The target is TOR from land plants, a serine/threonine kinase that regulates growth. The site is a mostly helical surface where hydrophobic side chains lie alongside polar and charged ones.

Target sequence: MATATQSIRFTGPASSTGASNLDTLNRVLADLCTRGHPKDGAAVALRKVVEEEARDLSGEAFSRFMDHLYDRITSLLESNEVAENLGALRAIDELIDVSIGENASKVSKFSNYMRIVFESKRERDILVLASVVLGHLARAGGAMTADEVERQIKSALEWLRGDRIDYRRFAAVLILKEMAENASTVFNVHVPDFVDAIWVALRDPSVDVRERAVEALRACLRVIEKRETRWRVQWYYRMFEATQEGLGKNAPIHSIHGSLLAVGELLRLVEFLNL

The binder is a 70-residue miniprotein with two helices joined by a loop.

Starting sequence: LSEEFERLQEDYDRKKREYDRLKREVRARQRRRGAGDFSDAEYQELLDFYLRDIKPILRRMMEVFRELSR

All structures and binding changes here are computed predictions, not observations. Each trial mutates the template, meaning the best design so far. Residues numbered above 200 are the target's, and the rest are the binder's.

Would K55H hurt how this binder sticks to the target? Yes, it's predicted to hurt. K55, in the second helix, lies against L267 and forms a salt bridge with E271. Histidine keeps the L267 contact but offers E271 only a hydrogen bond. A long, positively charged side chain probably suits this spot better than a short, mostly neutral ring.

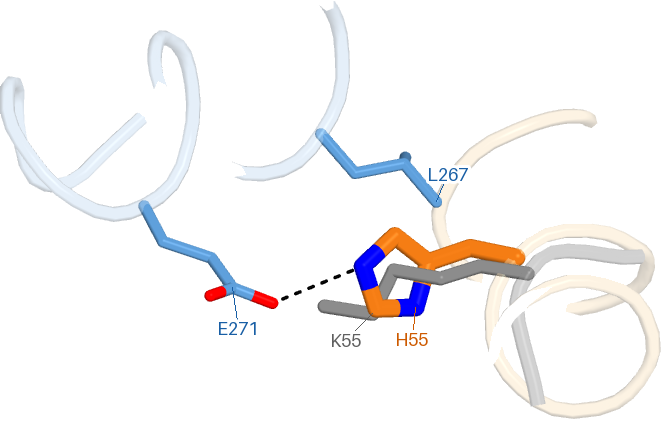
K55H beside L267 and E271, with the old side chain in gray, the new one in orange and target residues in blue. These views use one predicted model apiece and draw its polar contacts as dashes; the text goes by what most predictions agree on, which may be fewer bonds.

Will the target be bound less tightly after M62I? No, about as tightly, according to the model. Methionine and isoleucine both rest on L260 from the second helix, so one hydrophobic contact replaces another. The binder's F5 also picks up I256, but the template stays as it is.

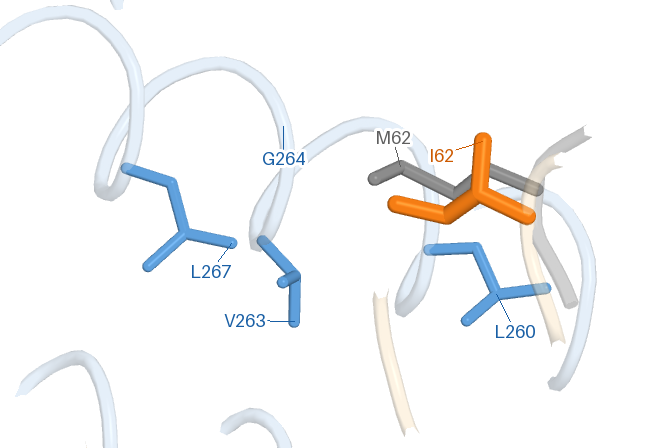
M62I with the target's L260, V263, G264 and L267.

How does L58H change binding? It is predicted to erode it severely. L58, in the second helix, sits against V263, and with histidine there the model cannot place the binder reliably. A likely reason is that the small polar ring is costly to bury in such greasy surroundings.

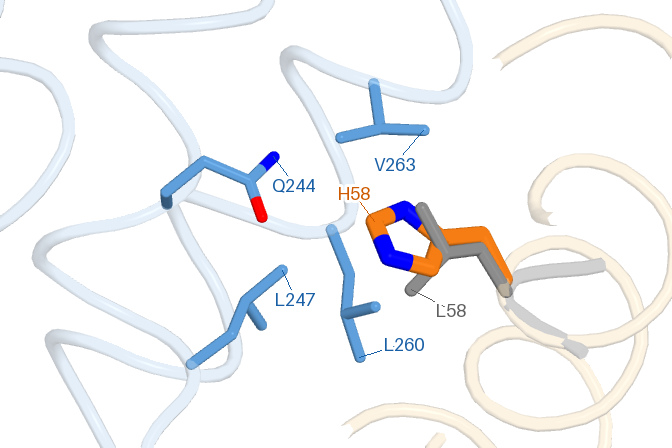
L58H among the target's Q244, L247, L260 and V263.

Is Y12F positive, negative or null for affinity? Positive, most likely. Y12, in the first helix, touches L247, while phenylalanine touches both L247 and Q244. Losing the hydroxyl may let the ring settle more comfortably against the target. Elsewhere, F5 gains I256 and the loop residue F38 lets go of Y237. Y12F joins the template.

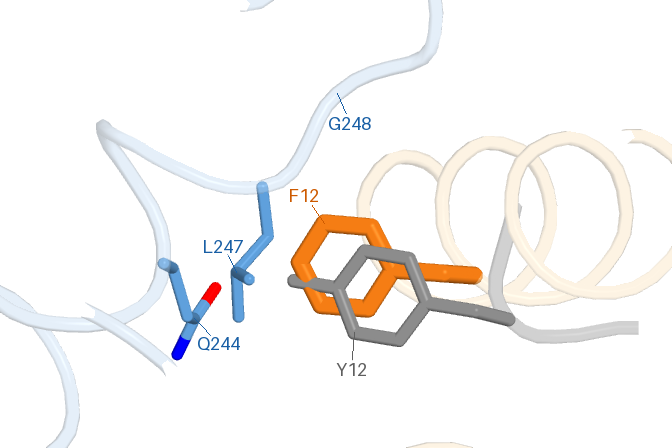
Y12F next to the target's Q244, L247 and G248.

True or false: E10D+Y50F+L58Y strengthens binding? True, predicted binding improves greatly. In the first helix, D10 keeps the salt bridge that E10 made with K249. In the second, Y50 lay against F240 and Q244, and F50 adds Y237 and E241. Y58 retains leucine's contact with V263, extends to F240 and L247, and hydrogen bonds to Q244.

Tyrosine's larger ring can plausibly cover hydrophobic surface that histidine could not, while its hydroxyl finds a polar partner. The binder's Q9 also gains a hydrogen bond to the L247 backbone, and Y19 engages Y237. The mutations arrive together, so none can take sole credit, and all three are carried forward.

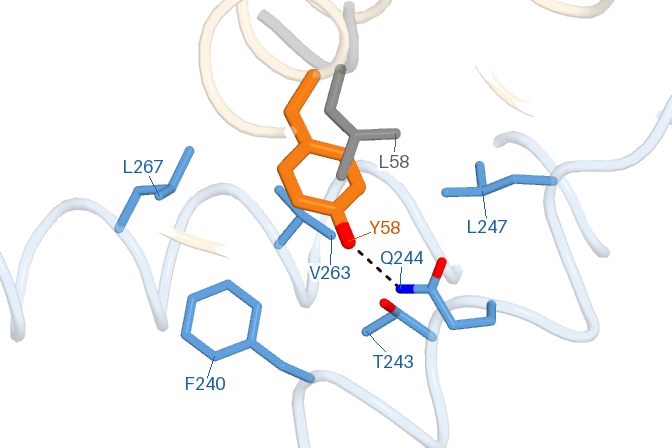
L58Y surrounded by the target's F240, T243, Q244, L247, V263 and L267.

Is binding preserved, improved or reduced following F5E+F12V+Y43R? Sharply reduced, the model says. In the first helix, F5 covered I256 and L260, and F12 covered Q244 and L247. In the second, Y43 leaned on Q234 and Y237. The variant has no trustworthy pose, so its contacts are unknown. Trading three aromatic rings for two charges and a small valine presumably strips away too much packing, though the blame cannot be divided.

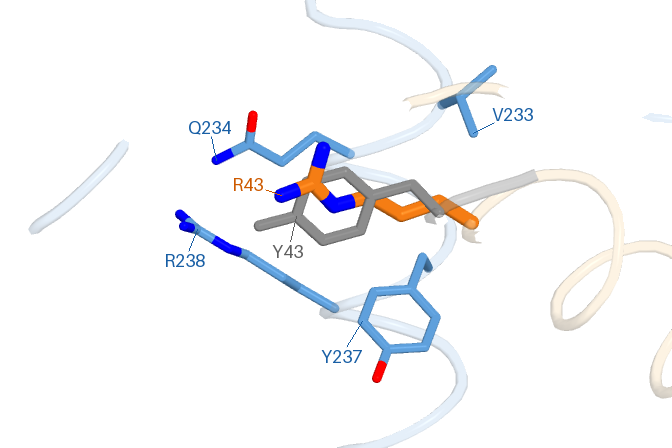
Y43R near the target's V233, Q234, Y237 and R238.

Would Y19R+F65S weaken the binder's hold? Yes, it's expected to. Y19, in the first helix, packs against and hydrogen bonds to Y237 and E241. Arginine stays well connected, with hydrogen bonds to Y237 and Q244 and a salt bridge to E241, and the binder's Y58 gains a hydrogen bond to T243.

Late in the second helix, however, F65 spanned I253, I256, H257 and L260, whereas serine only grazes L260. Uncovering that largely hydrophobic patch is the more obvious cost, although neither mutation is tested alone.

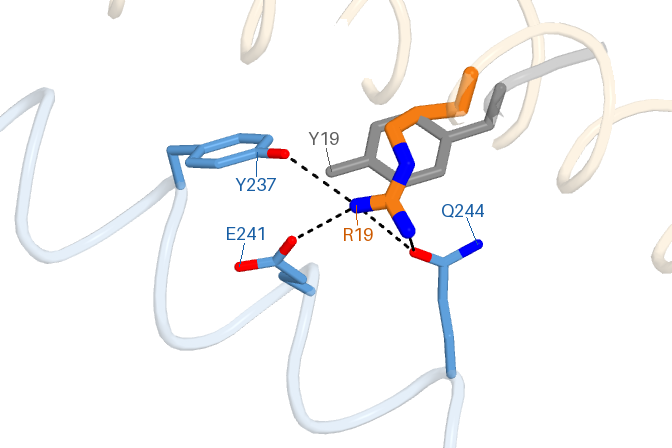
Y19R facing the target's Y237, E241 and Q244.

Will the target be held less tightly after I54M+M62I? No, more tightly, by the model's estimate. Both positions are in the second helix. Residue 54 only brushes Q244 before and after, and I62 keeps L260 while giving up methionine's contact with V263. Elsewhere, M61 gains L247 and K23 hydrogen bonds to Y237, while Y19 and L47 stop packing on Y237.

These contacts do not clearly explain the gain. M62I alone was neutral on an earlier template, which hints at I54M or the combination without settling it. Both enter the template.

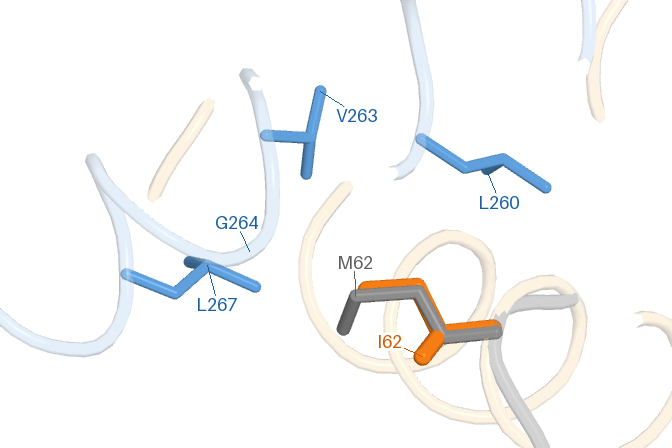
M62I alongside the target's L260, V263, G264 and L267.

What does E6S+V64A+E67R do to binding? It should leave it about as is. Early in the first helix, E6 hardly reaches K249, and serine makes a hydrogen bond to it. Positions 64 and 67, in the second helix, have no lasting target contact in either form. The binder's D40 gains a salt bridge with R230 and D10 stops packing on K249, with no net benefit. The template is unchanged.

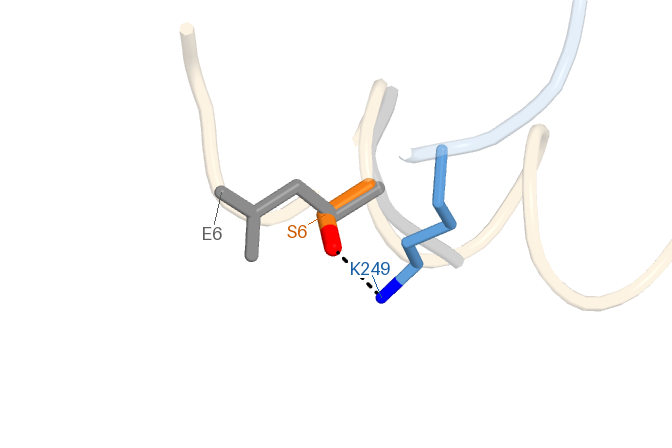
E6S and the target's K249.

Would you rate E6S+K55R+E67R positive, negative or null for affinity? Null, most likely. S6 again hydrogen bonds to K249, and R67 stays off the target. In this template K55 rests on L267 without its earlier salt bridge, and arginine does the same, as might be expected of another long, basic side chain.

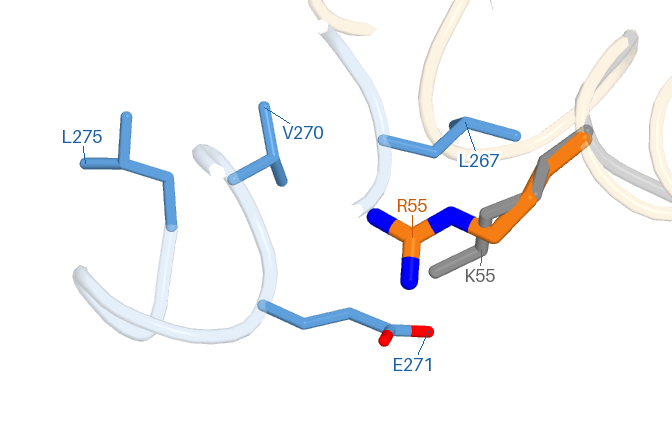
K55R with the target's L267, V270, E271 and L275.

True or false: E6S alone strengthens binding? False; predicted binding is essentially unchanged. Serine replaces glutamate's glancing touch with hydrogen bonds to K249, including one involving the backbone, while D10 loses its packing there. The changes may cancel, or bonds to an exposed loop lysine may be worth little when water competes for it.

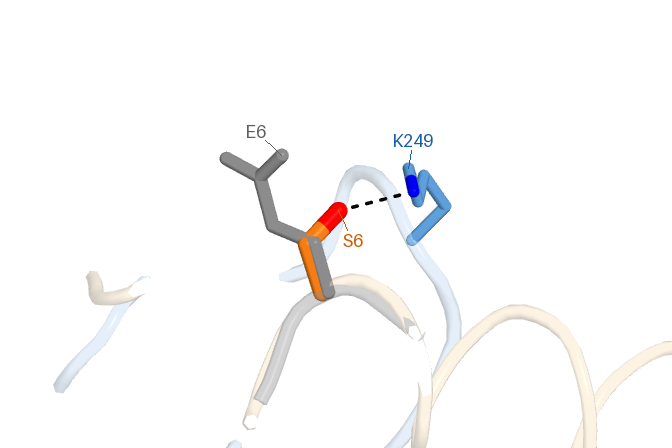
E6S beside the target's K249.

Does K55R+V64A preserve, improve or reduce binding? It preserves it, as modelled. R55 keeps L267 and this time forms a salt bridge with E271, while position 64 remains out of contact. L47 regains Y237, and Y19 stops packing on E241. Even with the salt bridge, arginine shows no advantage, so the template keeps lysine.

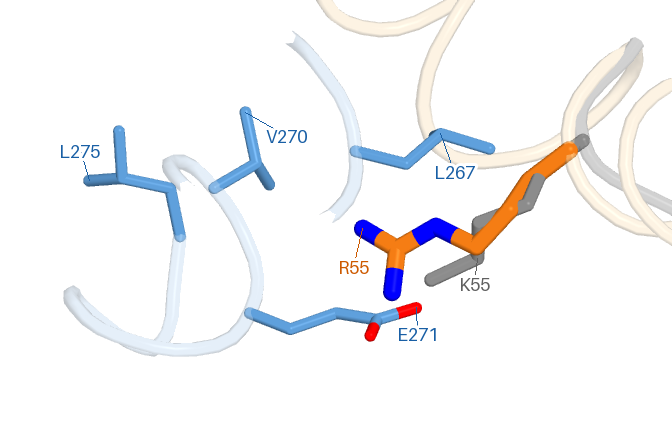
K55R near the target's L267, V270, E271 and L275.

Would A35P+K55R hurt binding? No, it likely has no real effect. Position 35 is in the binder's loop, where neither alanine nor the more rigid proline holds on to the target. R55 lies on L267 just as lysine does, and D10's packing on K249 slips away at no evident cost.

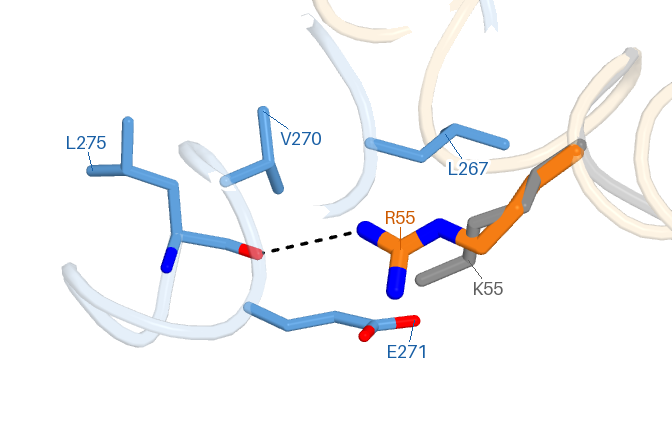
K55R shown with the target's L267, V270, E271 and L275.

Will binding be looser after D10N+K23Y? Yes, it is predicted to be much looser. Both mutations remove a charge from the first helix. D10 paired with K249, while K23 paired with E241 and hydrogen bonded to Y237. The model finds no dependable pose for the variant. Neutral replacements cannot form those salt bridges, and tyrosine's bulk may also fit poorly, but either mutation could be responsible.

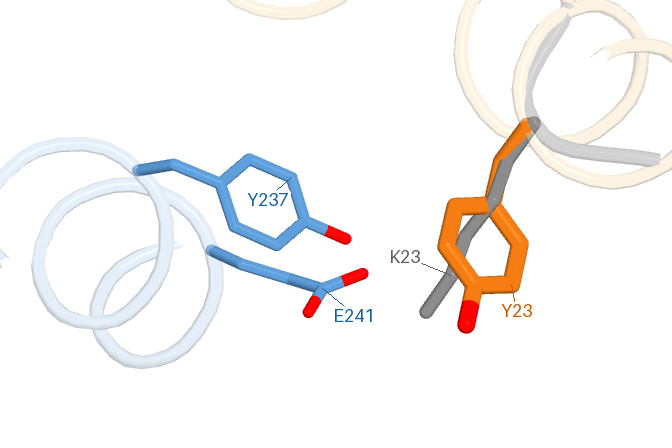
K23Y laid onto the earlier design's pose, with the target's Y237 and E241.

How does E6S+R32A+E67R affect binding? It is expected to leave it much the same. S6 once more turns a faint contact with K249 into a hydrogen bond. Position 32, late in the first helix, and position 67 make no steady contact before or after, which probably explains why their charges matter so little. None of these mutations is kept.

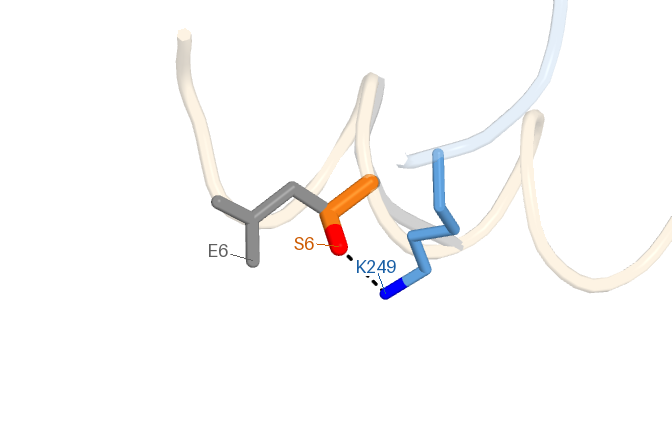
E6S next to the target's K249.

The best design overall is the template carrying E10D+Y12F+Y50F+I54M+L58Y+M62I. It is predicted to bind far better than the starting design, and its interface is modelled with confidence.

Final sequence: LSEEFERLQDDFDRKKREYDRLKREVRARQRRRGAGDFSDAEYQELLDFFLRDMKPIYRRMIEVFRELSR

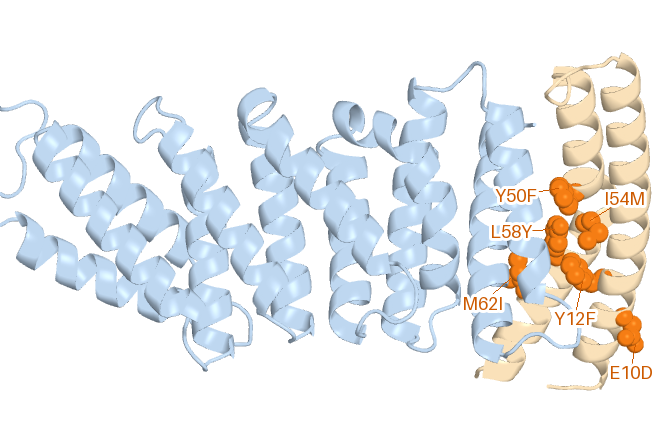
The whole final complex, with the target in pale blue, the binder in pale orange and side chains that differ from the start as orange spheres.

What does this target want from a binder? The predictions favor broad aromatic and hydrophobic coverage. At the center, F12, F50 and Y58 cover the surface around F240, Q244 and L247, with Y58 adding a hydrogen bond. At one end, F5, M61, I62 and F65 cover L260 and its neighbors. At the other, Y43, L46 and L47 cover the stretch from V233 to F240. Methionine at 54 is favored together with I62, for unclear reasons.

Around that core, the predictions favor matching charges: an acid at 10 for K249, lysine at 23 for E241, and lysine or arginine at 55 near L267 and E271. Y19 supplies hydrogen bonds to Y237 and E241, and R59 pairs with E271, though it was never varied.

They argue against histidine at 55 or 58, against replacing the interface's aromatic rings with small or charged side chains, and against neutralizing 10 and 23 together. The changes tried at 6, 32, 35, 64 and 67 are tolerated but bring no predicted gain.